# Design review: a nanobody against a Sulfopaludibacter sorting domain protein

The target was a secretion system C-terminal sorting domain-containing protein from Candidatus Sulfopaludibacter sp. SbA4, or possibly one domain of it.

Target sequence: MALRSQLIYISLFLLATTVSTRGQLRPITAPTGQPVVFPSEVVIVSRHGVYPPRINRPQGPFVLHIENRFANHEEVFTLVRDGSTTALLQLTTSRSKARDYAAMDLQPGLYHLQFRNNPKFSVDIAITN

Starting nanobody (VHH): QVQLVESGGGSVQAGGSLRLSCVASGDISSFLLAGWFRQAPGKEREGVAALFTASGITYYADSVKGRFTVSLDNAKNTVYLQMNSLKPEDTALYYCAAVSRGSGGSGLLEDADYWGQGTQVTVSA

A model of the two together, with the target as the first chain:
């Protein structure tokens, strides 16, 4: 599956990495049978840092896509609400899985995507009304 | 685990109304999205309506748009399907389904983590 096709699934429609019993990203199939494409937010992590360091968006469903270009590729990303240590979700990357993504629909507020193996990095996610 | 229990099905004449309820045994705020499917005899299961639990954004099948409304009552852990202007073609077994928040993956209602057993809706001409 090509990278371009993967972006299509996140932004429009994903392909073969989205075929499994549960986990593949693809558009939500509306009750009409028409695909519904959510907006994507893309985070790229490398030895040079994280981009973007902050995401601002209005409330509504979206797909967060993470691409880990670190040499060892091992990372666990934990989403928390500002001021909380409770994990709302986790994403993982490894040598065999340099990318991960999840659909989410967050209440307005500030959130942090925290990095287990590189705790000096984080991504702020601000959700507005 | 979470159980979904539908109720409110029954028989009604064309043009009538019914309201289906889907009560969750767990906290409904743990769902990313919830919704309704239906299956008529000899047909494939089809999506009817879906609702994102945080934003309240909804989606409907074209065949029910304007007639059906999906809604959520967080206090009662209940998802509703209000069905108005019912037609014989709406006759089906109606299922509630839900997707967990934070599990990773697609968030597609067709890949829901939880399913109810269904409630029958019969619309006579």
């Amino acid at each position: 599956m090509a990278l371009r096709s993967q972006l299509i699934y996140i932004s429009l429609f994903l392909l073969a990495t989205t075929v499994s019993t549960r986990g593949q990203l693809r558009p939500i199939t509306a009750p009409t049978g028409q695909p519904v494409v959510f907006p994507s937010e893309v985070v790229i992590v490398s030895r040079h840092g994280v981009y973007p360091p902050r995401i601002n968006r209005p409330q509504g469903p979206f797909v967060l896509h993470i691409e880990n270009r670190f040499a060892n590729h091992e990372e666990v990303f934990t989403l928390v609400r500002d001021g909380s240590t409770t994990a709302l979700l986790q994403l993982t990357t490894s040598r065999s899985k340099a990318r991960d993504y999840a659909a989410m629909d967050l209440q307005p507020g500030l959130y942090h995507l925290q990095f287990r193996n590189n705790p000096k990095f984080s991504v702020d996610i601000a959700i507005t009304n | 685990q979470v159980q979904l229990v539908e109720s409110g099905g029954g028989s009604v004449q064309a043009g009538g109304s019914l309201r289906l309820s889907c009560v969750a045994s767990g906290d409904i705020s743990s769902f990313l999205l919830a919704g309704w499917f239906r299956q008529a005899p000899g047909k494939e299961r089809e999506g009817v309506a879906a609702l994102f639990t945080a934003s309240g954004i909804t989606y409907y099948a074209d065949s029910v748009k304007g007639r059906f409304t999906v809604s959520l009552d967080n206090a009662k852990n209940t998802v509703y399907l209000q069905m108005n202007s019912l037609k014989p073609e709406d006759t089906a077994l109606y299922y509630c389904a839900a997707v967990s928040r934070g599990s990773g993956g697609s968030g597609l209602l067709e890949d829901a983590d939880y399913w109810g057993q269904g409630t029958q809706v019969t619309v006579s001409a």

The site comprised the target strands Leu88 to Leu91 and Asp100 to Met104, along with loop residues around Pro31, Phe38, Pro61 and Asp105. Numbering is sequential, with no antibody scheme applied. Every structure and binding outcome here was computed, and none was measured.

## 1. Tyr59Glu, Gly102Thr and Gly107Asn

In the starting nanobody, the first working design, CDR2 Tyr59 grazed target Pro31 and Phe38. In CDR3, Gly102 brushed target Leu88 to Gln90, and Gly107 target Ala103. Introducing the three replacements lowered predicted binding. No reliable pose emerged, and their effects could not be separated.

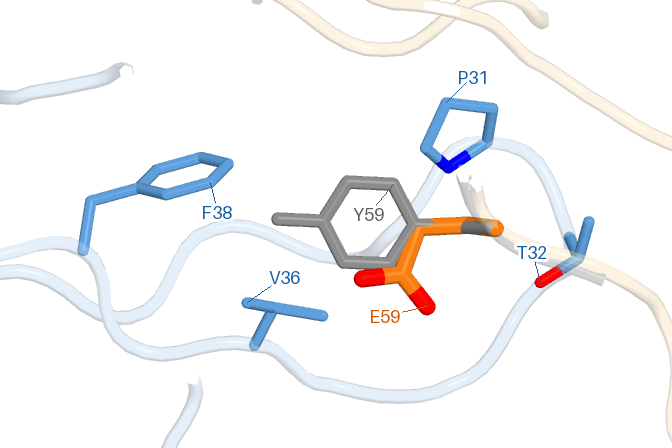
Tyr59Glu, with the old side chain gray, the new one orange, and target Pro31, Thr32, Val36 and Phe38 blue. Each close-up shows one of several predicted models, with close polar atoms joined by dashes; the text goes by what most predictions agree on, which may be fewer bonds.

## 2. Gly105Ser

CDR3 Gly105 lay loosely against target Tyr101 to Ala103. Carrying serine there, the binder was predicted to attach more firmly, and became the working design. The pose shifted, with backbone hydrogen bonds joining binder Ser105 to target Ala103 and binder Gly104 to target Tyr101. Binder Ser103 also bonded to target Asp100. Being less flexible than glycine, serine probably helped align the loop with the strand.

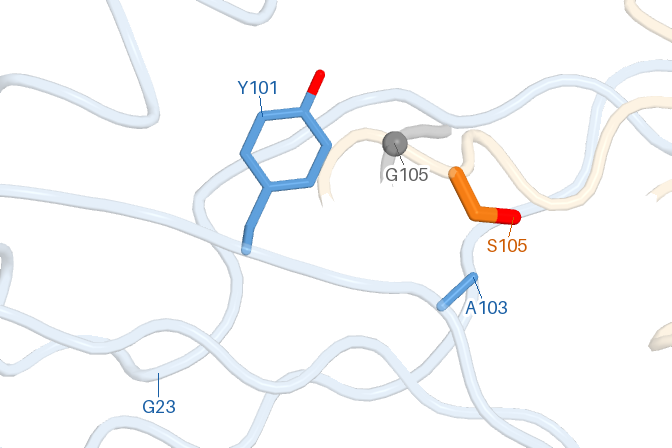
Gly105Ser beside target Tyr101 and Ala103.

## 3. Gly104Ile

CDR3 Gly104 paired with the backbone of target Tyr101. As a variant of the working design, Gly104Ile was a far weaker predicted binder. It had no dependable pose, perhaps because a branched side chain could not fit the space or backbone angles that pairing required.

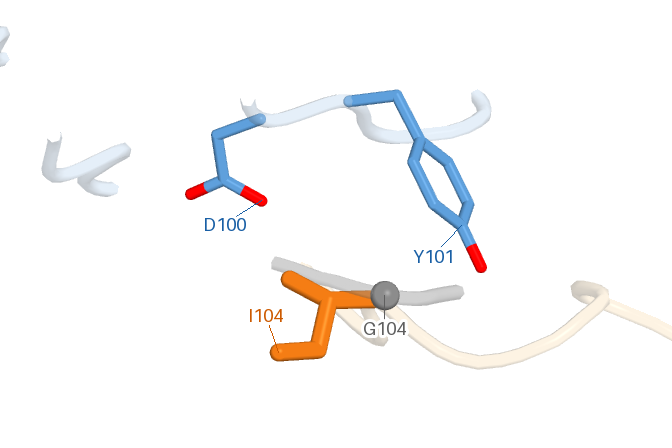
Gly104Ile overlaid on the earlier pose, with target Asp100 and Tyr101.

## 4. Leu109Val

CDR3 Leu109 rested against target Pro31 and shared a backbone hydrogen bond with it. When assessed, Leu109Val underperformed the working design in prediction. Its placement was uncertain, though the shorter valine may have reached the proline less well.

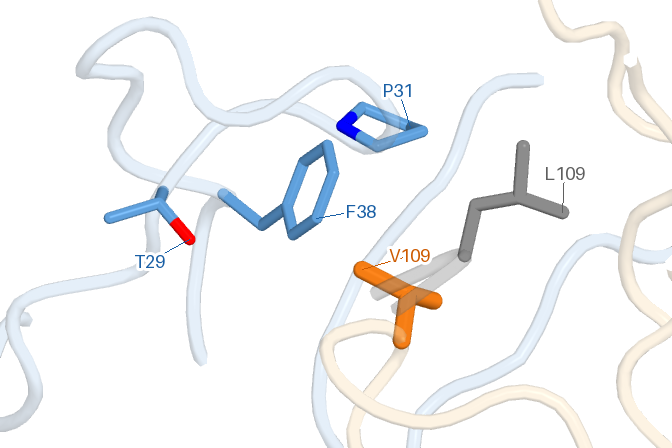
Leu109Val overlaid on the earlier pose, with target Thr29, Pro31 and Phe38.

## 5. Leu108Asn

CDR3 Leu108 leaned on target Thr29. With asparagine introduced, the computed verdict was improvement, and the replacement was kept. Asn108 only skimmed target Arg26 and Thr29, but binder Asp111 gained a salt bridge to target Arg26, and the binder's Ser105 hydroxyl bonded to the target's Ala103 backbone. The benefit therefore seemed indirect.

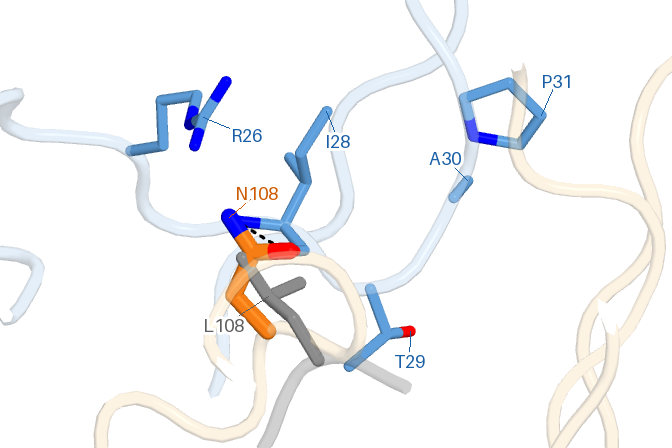
Leu108Asn near target Arg26, Ile28 and Thr29.

## 6. Asp111Asn

CDR3 Asp111 formed the salt bridge with target Arg26. Introducing asparagine sharply lowered predicted binding. No credible pose remained, and since the two side chains are similar in size, the lost charge was the likely cause.

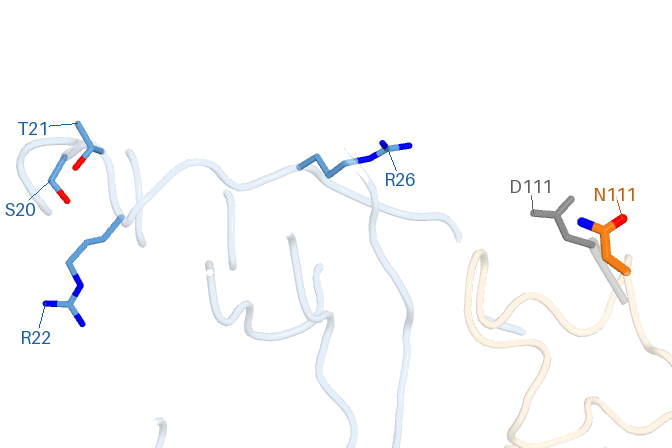
Asp111Asn near target Arg22 and Arg26.

## 7. Phe52Tyr and Gly104Trp

CDR2 Phe52 sat against target Phe38, Pro61 and Asp105, while binder Gly104 paired with target Tyr101. Carrying both replacements, the binder was expected to attach far less firmly. It could not be placed reliably. Bulk at position 104 was a plausible cause, as in step 3, although the added tyrosine hydroxyl may have contributed.

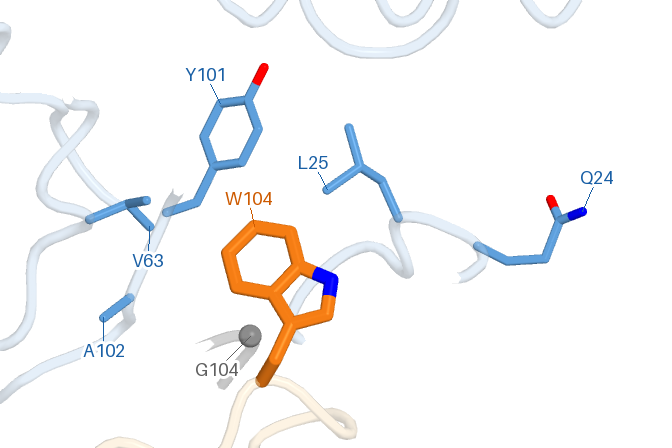
Gly104Trp with target Val63, Tyr101 and Ala102.

## 8. Tyr59Val, Glu110Leu and Asp111Tyr

Binder Tyr59 contacted target Phe38. In CDR3, Glu110 had no consistent partner and Asp111 bridged to target Arg26. This variant of the working design was modelled as a much weaker binder. No trustworthy pose resulted. Losing the salt bridge would fit step 6, but no replacement was isolated.

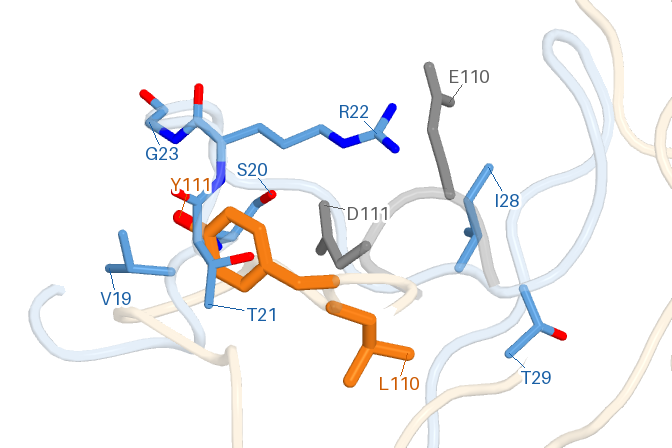
Glu110Leu and Asp111Tyr overlaid on the earlier pose, with target Arg22, Ile28 and Thr29.

## 9. Leu32His

CDR1 Leu32 lay across target Ala103, Met104 and Asp105. On assessment, Leu32His fell far below the working design in predicted binding. Its pose was unresolved, and the polar ring probably suited this patch less than leucine's hydrocarbon did.

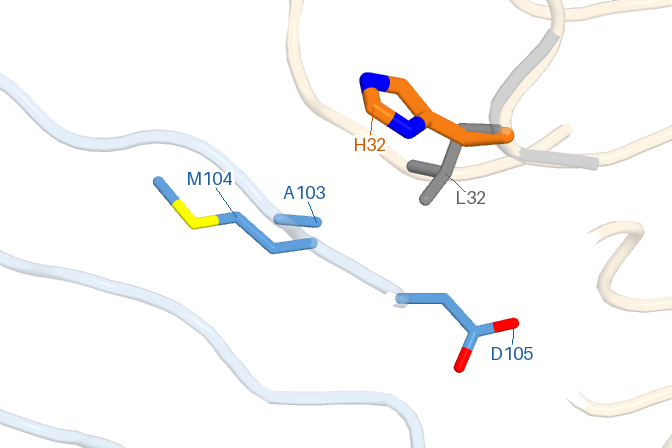
Leu32His overlaid on the earlier pose, with target Ala103, Met104 and Asp105.

## 10. Ser103Thr

CDR3 Ser103 hydrogen-bonded to target Asp100. Once threonine was introduced, the predicted verdict was impairment. Thr103 kept that bond despite its extra methyl group, so the contacts did not explain the loss.

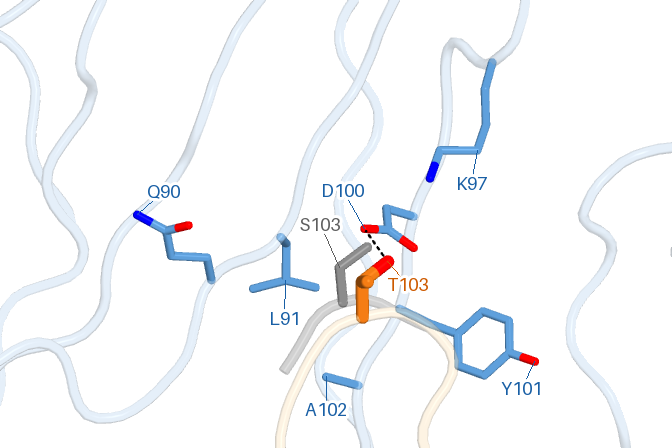
Ser103Thr among target Leu91, Lys97 and Asp100.

## 11. Gly107Val

CDR3 Gly107 lightly touched target Thr29, Phe38 and Ala103. Introducing valine reduced computed binding. Val107 packed against target Phe38 and Ala103, but binder Ser105 lost its backbone pairing with that alanine. The added bulk apparently eased the loop off the strand.

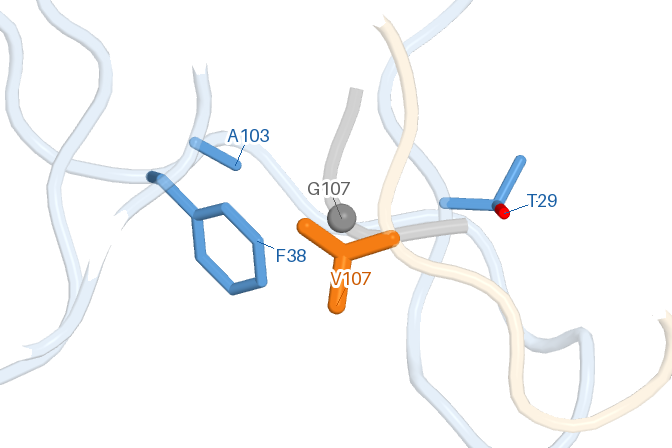
Gly107Val with target Thr29, Phe38 and Ala103.

## 12. Gly102Phe, Ser105Gly and Asn108Leu

In CDR3, Gly102 grazed target Leu89, Tyr101 and Ala102, Ser105 bonded to target Ala103, and Asn108 brushed target Arg26 and Thr29. Carrying all three replacements, the binder was predicted to attach much less firmly. No convincing pose was found. Undoing steps 2 and 5 may have unsettled the loop, with the phenylalanine's part unknown.

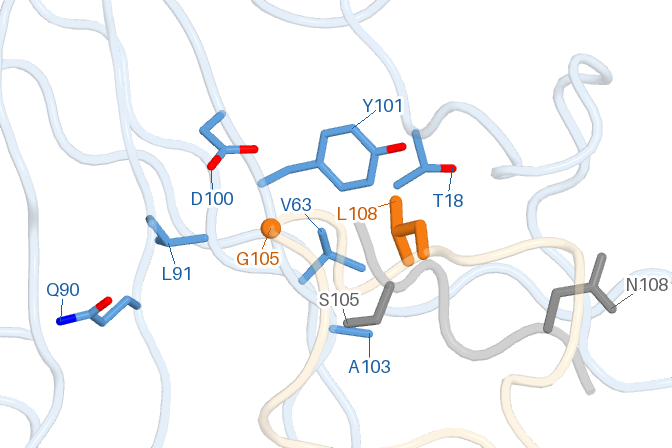
Asn108Leu and Ser105Gly overlaid on the earlier pose, with target Asp100, Tyr101 and Ala103.

## 13. Ala54Gly and Ser105Pro

CDR2 Ala54 bonded through its backbone to target Gln59 and Asp105 and packed against target Asp105 and Gln107. Binder Ser105 bonded to target Ala103. The double variant was a weaker predicted binder than the working design.

Gly54 kept the bonds but lost the packing, and in a shifted pose Pro105 met target Ile28 and Tyr101. Binder Gly104 switched its pairing from target Tyr101 to Ala103, while binder Arg101 and Ser103 lost their bonds to target Asp105 and Asp100, respectively. Proline has no backbone NH and may have changed the strand register, though it was not tried alone.

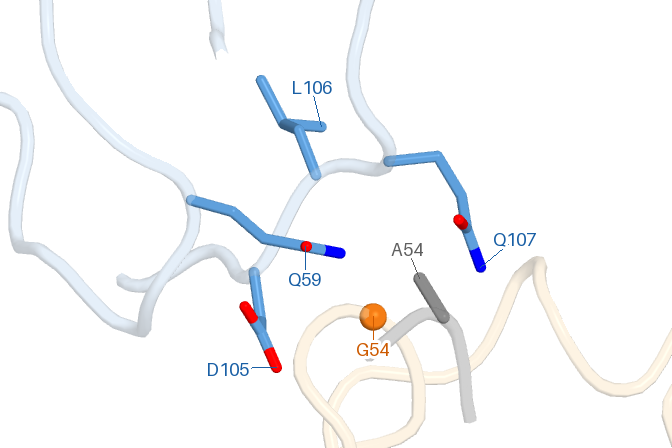
Ala54Gly with target Gln59, Asp105 and Gln107.

## 14. Ser30Asn, Gly102Arg and Asn108Leu

CDR1 Ser30 made no lasting contact. Binder Gly102 skimmed target Leu89, Tyr101 and Ala102, and binder Asn108 target Arg26 and Thr29. Assessed together, the replacements were predicted to outperform the working design, and all were carried forward.

Asn30 stayed unengaged, Arg102 grazed target Leu89 and Ala102, and Leu108 settled on target Thr29 and Ala30. Binder Ser103 traded its bond to target Asp100 for packing against target Leu91, and the binder's Ser105 hydroxyl bond and Asp111 salt bridge disappeared. These mixed changes did not clearly explain the gain.

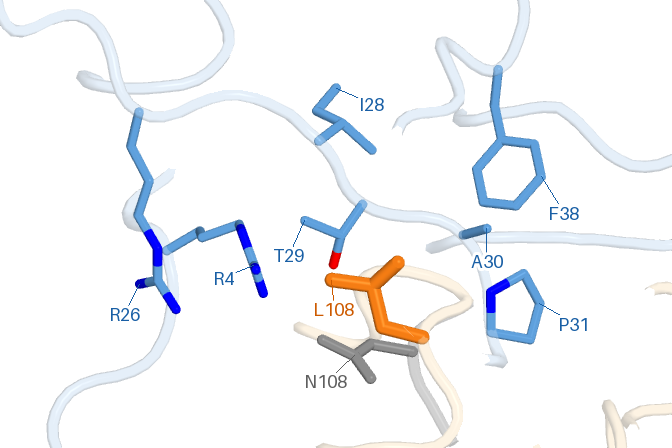
Asn108Leu near target Arg26, Thr29 and Ala30.

## 15. Gly107Leu

CDR3 Gly107 made glancing contact with target Pro31, Phe38 and Ala103. With leucine introduced, the computed verdict was severe impairment. Leu107 reached target Phe38, Val63 and Ala103, but the pose moved, and binder Gly104 and Ser105 lost their backbone bonds to target Tyr101 and Ala103. Although the serine's hydroxyl bond returned, bulk again seemed to cost strand pairing.

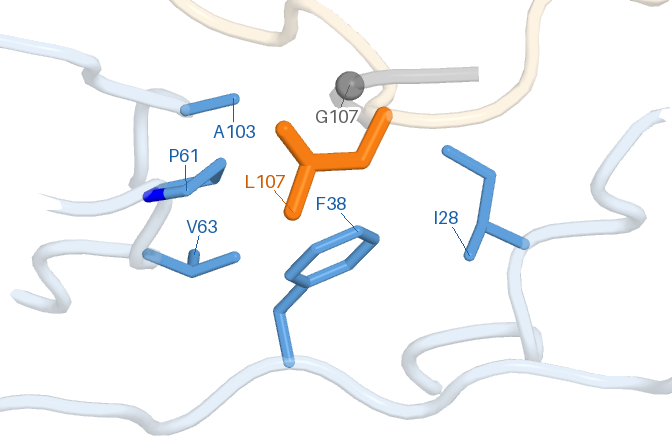
Gly107Leu among target Phe38, Val63 and Ala103.

## 16. Leu108Phe

CDR3 Leu108 rested on target Thr29 and Ala30. Carrying phenylalanine, the binder was expected to attach about as firmly, so the working design kept leucine. Phe108 added contacts with target Ile28 and Phe38, and binder Asp111 regained its bridge to target Arg26. Extra hydrophobic contact here apparently counted for little.

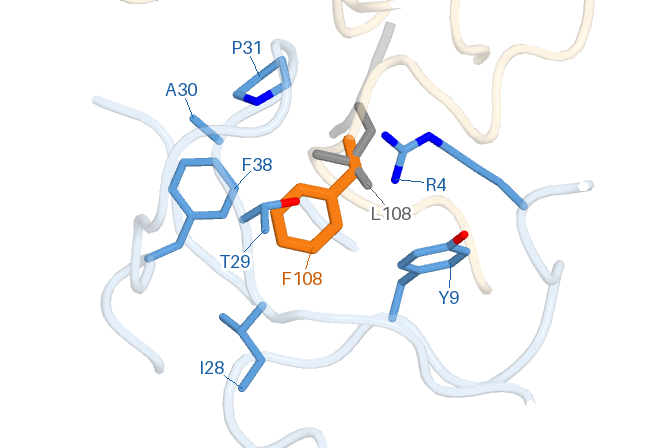
Leu108Phe with target Ile28, Thr29, Ala30 and Phe38.

## 17. Arg101Met and Leu108Asn

CDR3 Arg101 hydrogen-bonded to the backbone of target Asp105, and binder Leu108 lay on target Thr29 and Ala30. This variant was a stronger predicted binder and became the working design. Met101 nestled against target Leu88, Met104 and Leu106, and Asn108 hydrogen-bonded to target Thr29. Binder Ser103 returned from target Leu91 to Asp100, and the binder's Ser105 hydroxyl bonded to target Ala103 again. Methionine plausibly suited the hydrophobic patch, but asparagine had helped alone in step 5, so the credit could not be divided.

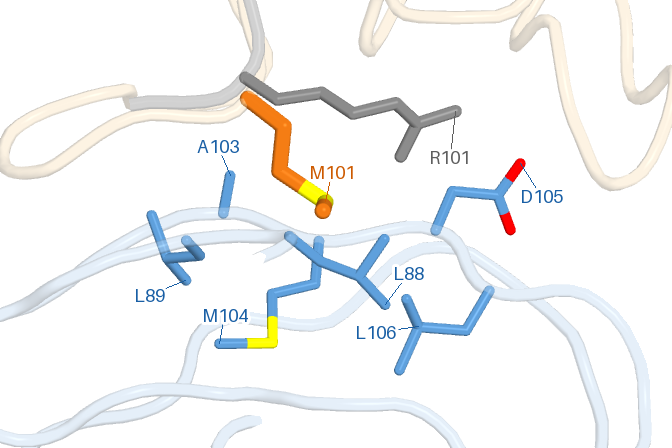
Arg101Met with target Leu88, Met104 and Leu106.

## The resulting design

The best design came from step 17 and differed from the start by Ser30Asn, Arg101Met, Gly102Arg, Gly105Ser and Leu108Asn. It was predicted to bind far better than the start, with a confidently modelled interface.

Final sequence: QVQLVESGGGSVQAGGSLRLSCVASGDISNFLLAGWFRQAPGKEREGVAALFTASGITYYADSVKGRFTVSLDNAKNTVYLQMNSLKPEDTALYYCAAVSMRSGSSGNLEDADYWGQGTQVTVSA

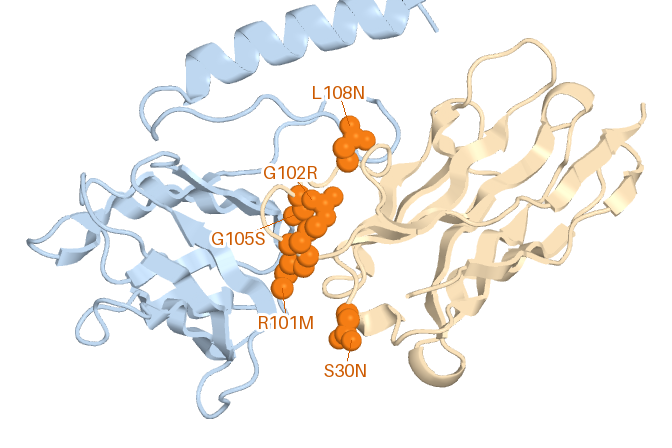
The final complex, with the target pale blue, the binder pale orange and side chains that differ from the start as orange spheres.

## What the target wanted from a binder

The predictions favored a CDR3 paired with the backbone of target Tyr101 to Ala103, using serine at binder positions 103 and 105 and glycine at 104 and 107. Hydrophobic side chains surrounded that pairing: binder Leu32 and Met101 near target Met104, and binder Phe52, Tyr59 and Leu109 on target Pro31. Binder Ala54 and Ser55 engaged the target loop around Asp105.

Binder position 108 accepted several chemistries, with asparagine beating leucine in their only isolated comparison. An acid at binder position 111 looked worth keeping, although its salt bridge came and went. The predictions argued against bulk at binder positions 104 and 107, histidine at 32, threonine at 103, valine at 109, and packing gained at the expense of backbone pairing.